Our starting design is a minibinder of 84 residues, and it rests two of its helices against the target, linear gramicidin synthase subunit D from Streptomyces, or possibly just one domain of that protein.

Here is the target: MESEMLALVARIWRDVLAVETIEPTDDFFELGGHSLLGSQVLARLGKETGARLSLRLFAECPTLESFAHAVDAEVRAGRR

And here is the starting binder: MSEREREEKELEELLSKLEKVLEEFIKNPTEENKKKFDELLEELDEFRKRFKVENPELKERERSIFKRGFYYAWLYEEEKRRRQ

Co-folded model of the target and the binder:
């Protein structure tokens, strides 16, 4: 389950950031991410998952794996 | 001036503009100031598609702009959403 979310988030990050490869420990900001790109990621994830996500997640959870984990938690919380 | 030095100077100038406009947005979070900041971010995206600058000081400034910009962009969007 966590690995499925990681794969989804990684795909979206690669597409939005226009990077060929990405690792779980890579930092969104180190990869050139900023607020406009973050908004694009959140829009895609909202469409895919139905979760209500905010830009704050990037500040608190800037690595791919930490961000994906936070998204998964939000999706699970929204199902309740 | 070498090509690398030219690219570094161009990036430094762009980051300086971003820092200034970010401070203006933080002080006065209007839609106009948000748009000015966002337009410079788009300019930086175009710059980075064409050039790779390997300068640790400039990279650190860039990260600072991105992280601070995220926080205040989030606050702006939250205020806008609550008003609607």
């Amino acid at each position: 389950m966590e690995s499925e979310m990681l794969a989804l988030v990684a795909r979206i990050w690669r597409d939005v950031l226009a990077v060929e490869t990405i690792e779980p420990t890579d930092d969104f900001f180190e990869l050139g991410g900023h607020s406009l790109l973050g908004s694009q990621v959140l829009a895609r994830l909202g469409k895919e998952t139905g979760a209500r996500l905010s830009l704050r997640l990037f500040a608190e959870c800037p690595t791919l794996e930490s961000f994906a984990h936070a998204v998964d938690a939000e999706v699970r919380a929204g199902r309740r | 001036m070498s090509e690398r030095e030219r690219e570094e100077k161009e990036l430094e100038e762009l980051l300086s503009k971003l820092e200034k406009v970010l401070e203006e947005f933080i002080k006065n979070p209007t839609e106009e100031n948000k748009k000015k900041f966002d337009e410079l971010l788009e300019e930086l995206d175009e710059f980075r598609k064409r050039f790779k600058v390997e300068n640790p000081e400039l990279k650190e400034r860039e990260r600072s702009i991105f992280k601070r910009g995220f926080y205040y962009a989030w606050l702006y969007e939250e205020e806008k959403r609550r008003r609607q």

Every structure and outcome we will discuss is a computed prediction, and none has been tested in the laboratory.

Let's begin with the binder's second helix. Asp38, Leu41 and Glu42 gather around the target's Leu36. Leu41 also lies against the target's His34, as does Asp45, which hydrogen bonds to it. Further along, Arg48 hydrogen bonds to the target's backbone at Leu31 and Gly32.

On the third helix, Arg63 forms a salt bridge with the target's Glu30. Phe66 covers the target's Phe29 and the loop from Gly32 to His34, and Lys67 meets Phe29 too. Phe70 reaches a largely hydrophobic patch that includes the target's Phe29, Leu55 and Phe58, while Trp74 leans on the target's Arg56.

Each trial makes a substitution in the incumbent, the best design so far, and is ranked against it.

## Trial 1: E62Q

We begin with E62Q, on the third helix, and the ranking stays about level. The binder's Glu62 has no lasting contact with the target, and glutamine only brushes the target's Phe29 and Gly32. Exchanging a charged carboxylate for a neutral amide seems to matter little when neither finds a partner. The starting design remains the incumbent.

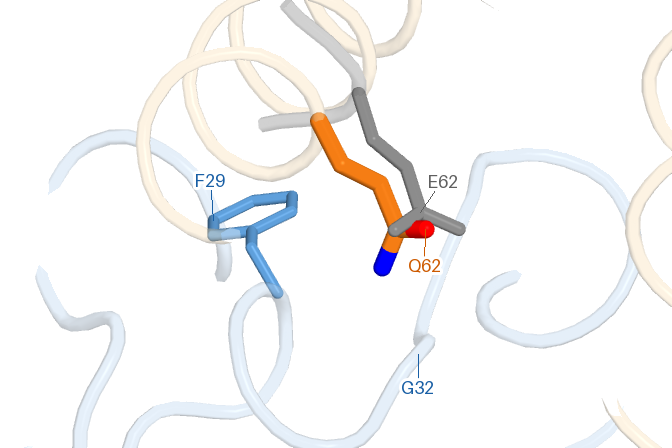
E62Q near the target's Phe29 and Gly32, with the old side chain in gray, the new one in orange and target residues in blue. The close-ups each come from a single predicted structure, whose polar contacts are dashed; the description keeps to bonds found in a majority of the models.

## Trial 2: F66L

One turn along that helix, F66L ranks higher. Phenylalanine spreads over the target's Phe29, Gly32, Gly33 and His34, whereas leucine keeps to Gly32 and His34. The binder's Arg63 now reaches the target's Phe29, although Arg48 loses its hydrogen bond to Gly32 and Phe70 leaves Gly38.

Why might a smaller footprint help? Glycines have no side chains, so this loop presents mostly backbone, and a compact residue may settle against it more easily than a rigid ring. We carry F66L forward.

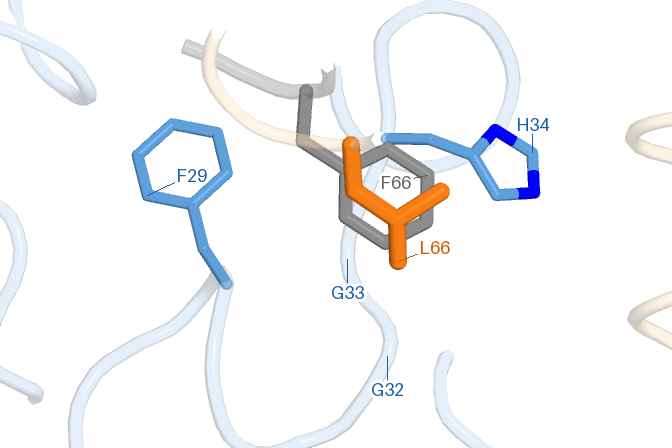
F66L beside the target's Phe29, Gly32, Gly33 and His34.

## Trial 3: L66Y

L66Y puts a ring back at this position, and the design ranks lower. Tyrosine adds the target's Gly33 to the residues leucine touches, and the binder's Arg63 regains its salt bridge with Glu30. But Arg63 comes off the target's Phe29, and Arg48 loses its hydrogen bond to the backbone of Leu31. A large ring here plausibly disturbs how its neighbours sit. Leu66 stays.

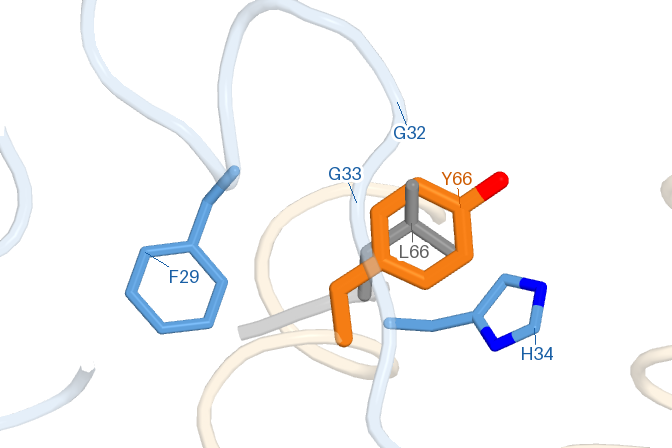
L66Y with the target's Phe29 and its loop from Gly32 to His34.

## Trial 4: A73L

Further down the third helix, A73L ranks below the incumbent. Alanine only grazes the target's Ser35, and leucine makes fuller contact with it, with no other contact changing. That alone does not explain the drop, though a small polar serine may offer little reward for a hydrophobic side chain. We keep Ala73.

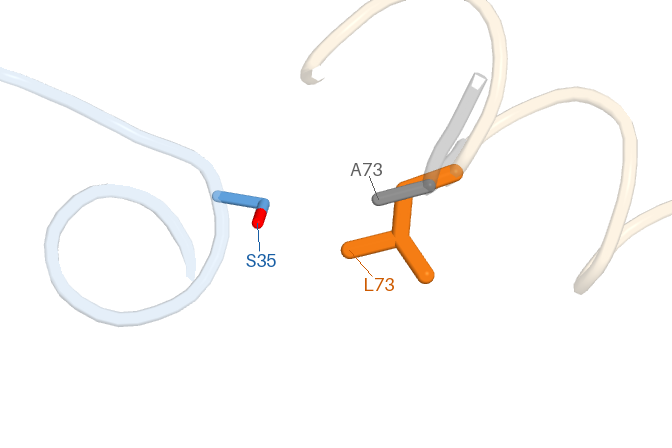
A73L next to the target's Ser35.

## Trial 5: L66G

With L66G, the ranking is essentially unchanged. Leucine's contact with the target's Gly32 and His34 gives way to faint touches on Phe29, Gly33 and His34. The binder's Arg48 recovers its hydrogen bond to the backbone of Gly32, while Asp45 no longer rests against His34.

We have removed the side chain altogether at no clear cost, which suggests that leucine's advantage over phenylalanine comes mostly from leaving room. The incumbent keeps Leu66.

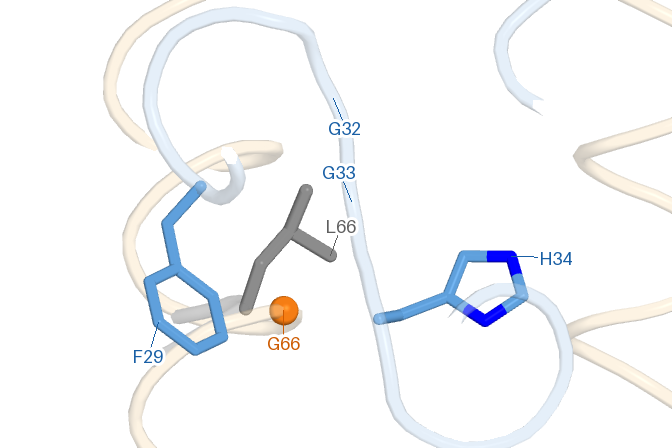
L66G and the target's Phe29, Gly32, Gly33 and His34.

## Trial 6: L41D

Now to the second helix, where L41D ranks lower. Leucine spans the target's His34 and Leu36, but aspartate reaches only His34. The binder's Leu66 also slips off His34, while Arg63 picks up the target's Asp27. A short, charged side chain is a poor partner for a leucine, so the missing hydrophobic contact is a likely contributor. Leu41 is retained.

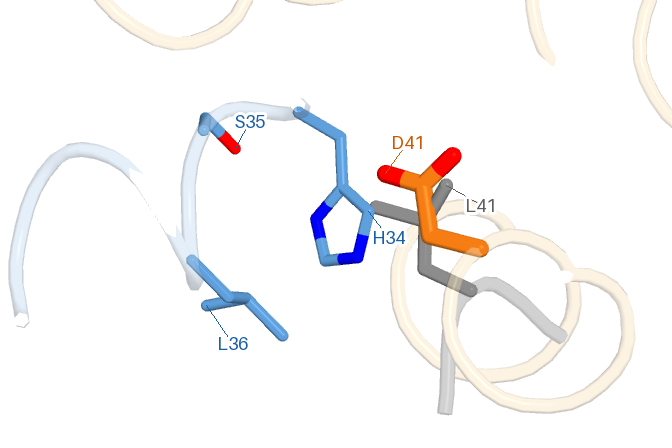
L41D facing the target's His34, Ser35 and Leu36.

## Trial 7: L66M

The design carrying L66M also ranks lower. Methionine holds on to the target's His34 but lets go of Gly32, and, as with tyrosine, the binder's Arg48 loses its hydrogen bond to the backbone of Leu31. Phenylalanine, tyrosine and methionine all extend further than leucine, and all rank beneath it, while glycine keeps pace. We can infer that this spot suits a side chain of limited reach, and we stay with leucine.

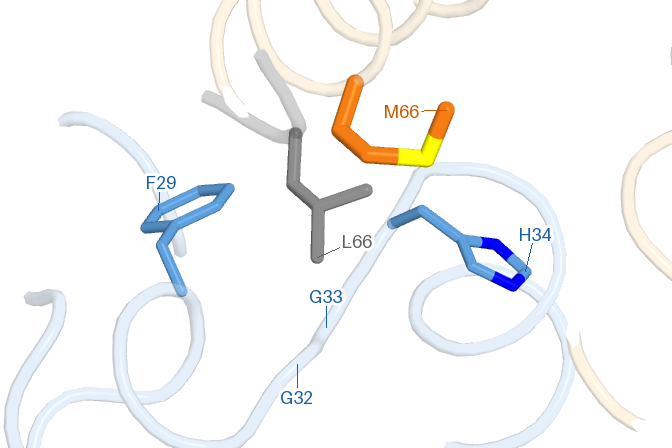
L66M alongside the target's Phe29, Gly32, Gly33 and His34.

## Trial 8: L41V

Next is L41V, which takes the design lower in the ranking. Valine touches the target's His34 but not Leu36. The binder's Asp38 and Glu42 lose Leu36 as well, and Asp45 stops resting on His34, though Arg63 gains the target's Asp27. Being hydrophobic is evidently not enough here, and valine may simply be too short. We set it aside.

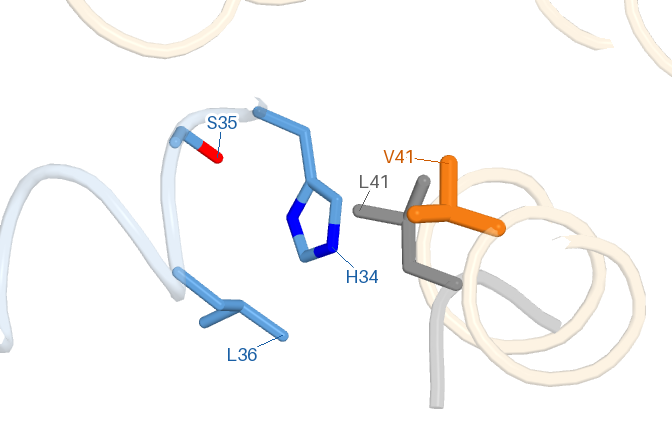
L41V by the target's His34, Ser35 and Leu36.

## Trial 9: D38F

D38F, a turn earlier on the second helix, ranks far lower. The binder's Asp38 lies against the target's Leu36, so a hydrophobic ring might seem a natural fit. Yet the prediction cannot place this variant on the target with any confidence, and we have no new contacts to interpret. The ring may be too bulky, but that is a guess. Asp38 stays.

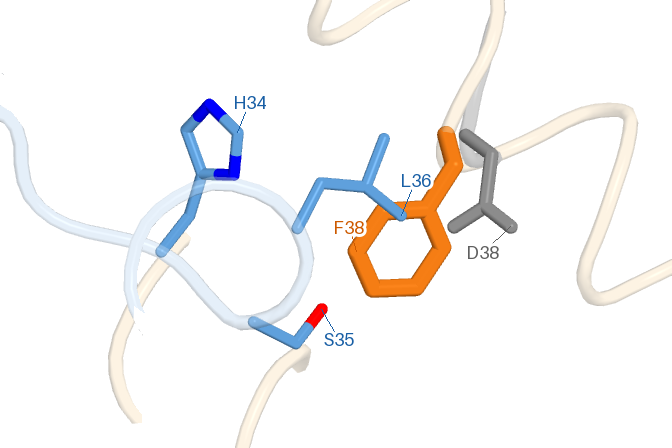
D38F near the target's His34, Ser35 and Leu36, with the variant laid onto the earlier design's pose.

## Trial 10: D45Q

When we try D45Q, the design ranks lower. Aspartate both hydrogen bonds to the target's His34 and nestles against it. Glutamine preserves the hydrogen bond but lies against the target's Leu37 instead. Meanwhile the binder's Leu41 loses Leu36, and Leu66 loses His34. So a hydrogen bond alone does not seem sufficient, and aspartate's short reach or its negative charge may matter too. We keep Asp45.

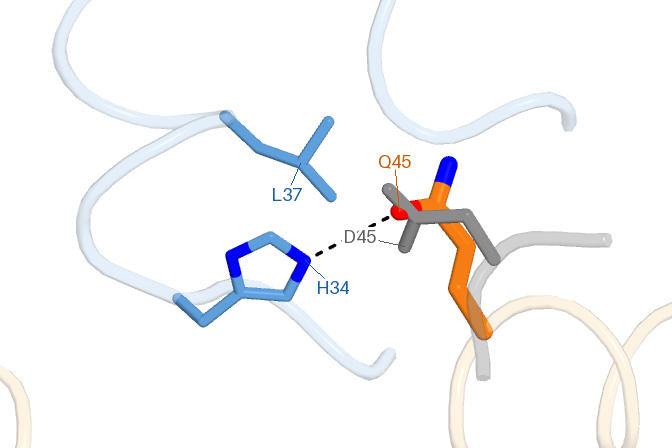
D45Q with the target's His34 and Leu37.

## Trial 11: L41M

L41M ranks far below the incumbent. Where leucine bridges the target's His34 and Leu36, methionine leaves us without a reliable predicted arrangement of the complex. That is striking for an exchange between hydrophobic residues of similar size, and there are no contacts to tell us why. The incumbent stands.

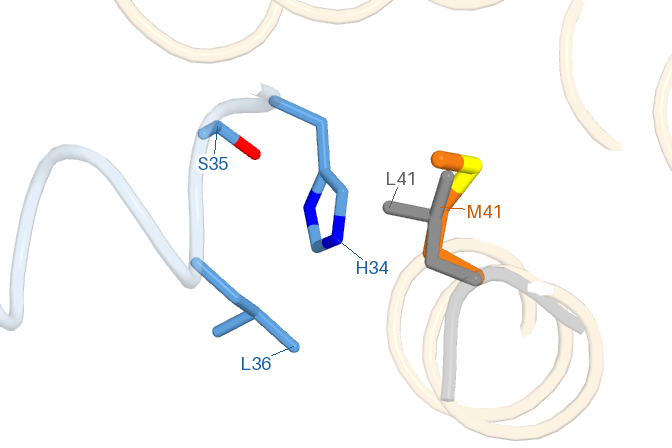
L41M and the target's His34, Ser35 and Leu36.

## Trial 12: L41I

Leucine's isomer comes in with L41I, and it ranks lower. Much like valine, isoleucine keeps the target's His34 and loses Leu36, as do the binder's Asp38 and Glu42 in the case of Leu36. Leu66 comes away from His34, and Arg63 gains the target's Asp27. Isoleucine has leucine's volume but branches closer to the backbone, so shape appears to count. Leu41 remains.

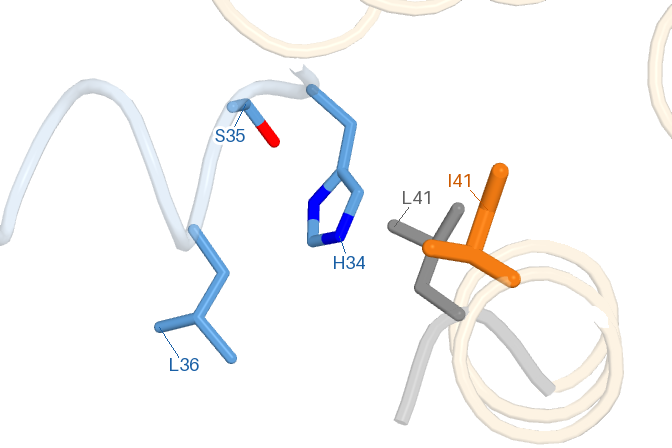
L41I beside the target's His34, Ser35 and Leu36.

## Trial 13: L41W

For L41W, the result is a lower rank. Tryptophan keeps leucine's contacts with the target's His34 and Leu36 and adds a hydrogen bond to Ser35. The binder's Leu66 gains the target's Phe29 and Gly33, Phe70 regains Gly38, and only Glu42 loses its contact with Leu36.

These contacts do not account for the outcome. They do show that reaching Leu36 is no guarantee, so the preference is probably for leucine's particular size and shape, and we keep it.

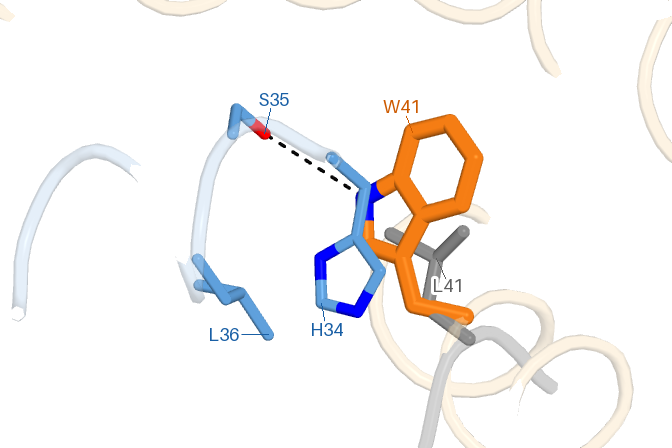
L41W among the target's His34, Ser35 and Leu36.

## Trial 14: E62Q

We return to E62Q, now with Leu66 in place, and it ranks higher. Glutamate only skims the target's Gly32, whereas glutamine hydrogen bonds to the backbone of Glu30. The binder's Arg48 gains a hydrogen bond to the target's Leu17 backbone, Lys59 meets Glu30, and Arg63 meets Asp27. In exchange, Leu41 and Glu42 leave the target's Leu36, and Leu66 leaves His34.

An amide can donate a hydrogen bond to a backbone carbonyl, which a charged carboxylate cannot, and it avoids repulsion from this acidic stretch of the target. The same substitution made no difference alongside Phe66, so perhaps the smaller leucine lets glutamine get close enough. E62Q joins F66L in the incumbent.

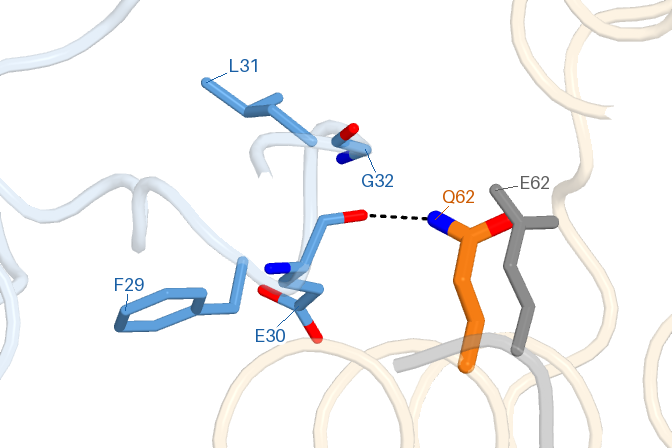
E62Q at the target's Phe29, Glu30, Leu31 and Gly32.

## Trial 15: F70V

On the third helix, F70V moves the design higher. Valine keeps phenylalanine's contacts with the target's Phe29, His34, Ser35 and Leu55, giving up Phe58. The binder's Leu41 returns to the target's Leu36, and Gln62 adds a hydrogen bond to the backbone of Phe29. The gain comes despite the binder's Glu60 now lying near the like charge of the target's Glu30.

A reasonable reading is that valine covers this hydrophobic patch well enough while letting the rest of the binder settle. We carry F70V forward.

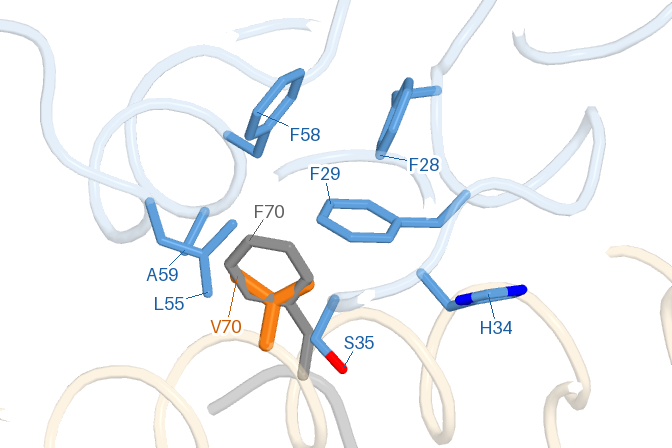
F70V surrounded by the target's Phe28, Phe29, His34, Ser35, Leu55, Phe58 and Ala59.

## Trial 16: E42P

E42P leaves the ranking about where it was. By now the binder's Glu42 has only a glancing contact with the target's Leu36, and proline has no persistent contact at all. Proline usually strains a helix, but no such cost shows in the ranking. The position appears to contribute little to the interface, and Glu42 stays.

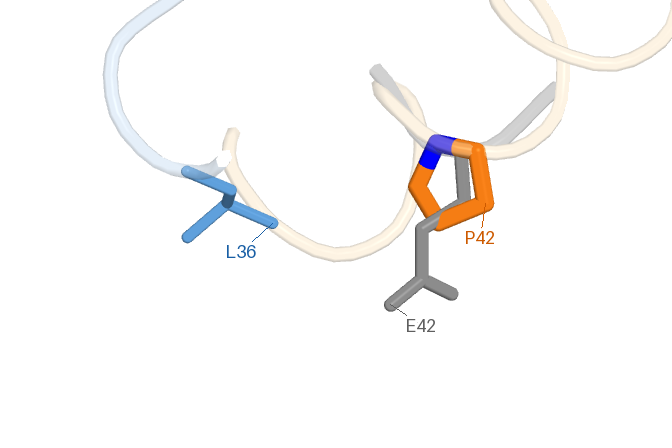
E42P near the target's Leu36.

## Trial 17: D45M

With D45M, the design ranks lower. Methionine gives up both aspartate's hydrogen bond to the target's His34 and its close fit there, turning to Leu37 instead. The binder's Arg48 also loses its hydrogen bond to the target's Leu17. Glutamine made the same move toward Leu37, which suggests that longer, neutral side chains trade away a more useful contact with the histidine. Asp45 is retained.

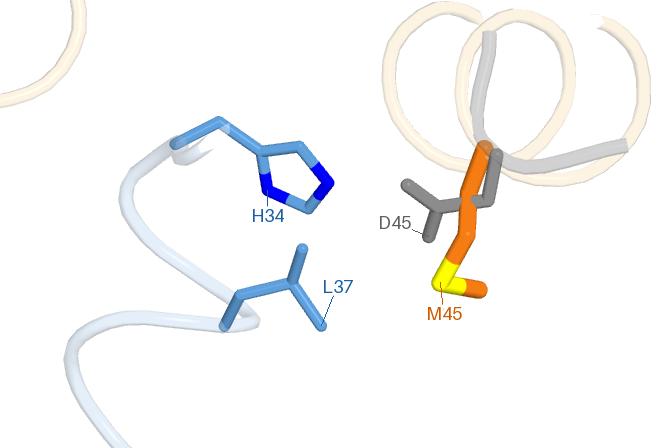
D45M beside the target's His34 and Leu37.

## Trial 18: S64A

S64A ranks neither clearly higher nor lower. This residue is on the third helix, but neither serine nor alanine makes lasting contact with the target, so removing the hydroxyl has little to act on. The incumbent is unchanged.

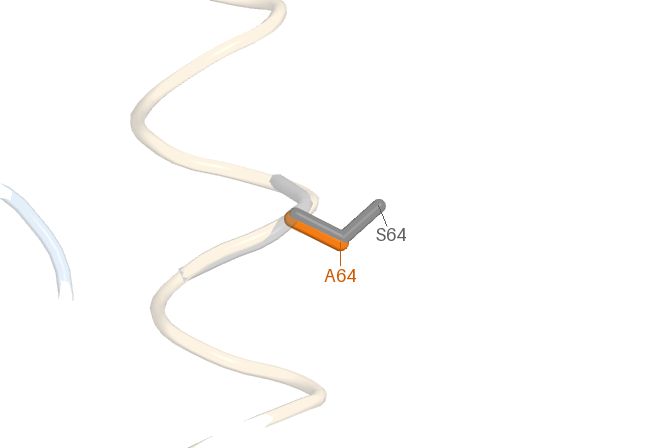
S64A, with no target residue close enough to be drawn.

## The resulting design

The best design overall carries F66L, E62Q and F70V. It ranks far higher than the start, and its interface is predicted with confidence.

Its sequence is: MSEREREEKELEELLSKLEKVLEEFIKNPTEENKKKFDELLEELDEFRKRFKVENPELKERQRSILKRGVYYAWLYEEEKRRRQ

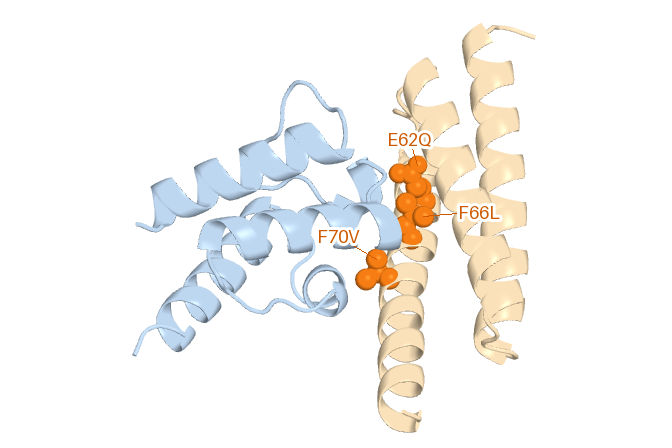
The whole final complex, with the target in pale blue, the binder in pale orange and the side chains that differ from the start as orange spheres.

So what does this target want? On the binder's second helix, the predictions favor Asp38 and Leu41 against the target's Leu36, with Leu41 and a short, hydrogen-bonding Asp45 meeting His34. Arg48, never varied, bonds to the target's backbone at Leu17 and Leu31.

On the third helix, they favor a compact residue such as leucine at 66, over the target's glycine loop, and a small hydrophobic valine at 70, against Phe29 and Leu55. With Leu66 present, they favor a neutral glutamine at 62, bonding to the backbone of the target's Phe29 and Glu30. Arg63 forms a salt bridge with the target's Asp27, Lys67 lies on Phe29 and Ala59, and Trp74 meets Ser54, Leu55 and Arg56, though these positions were not varied either. Binder positions 42 and 64 tolerated the changes tried.

The predictions argue against phenylalanine at 38, every replacement tried for Leu41, longer neutral residues at 45, aromatic or long side chains at 66, and leucine at 73. Above all, they favor modest side chains that fit closely, even where a larger one would touch more of the target.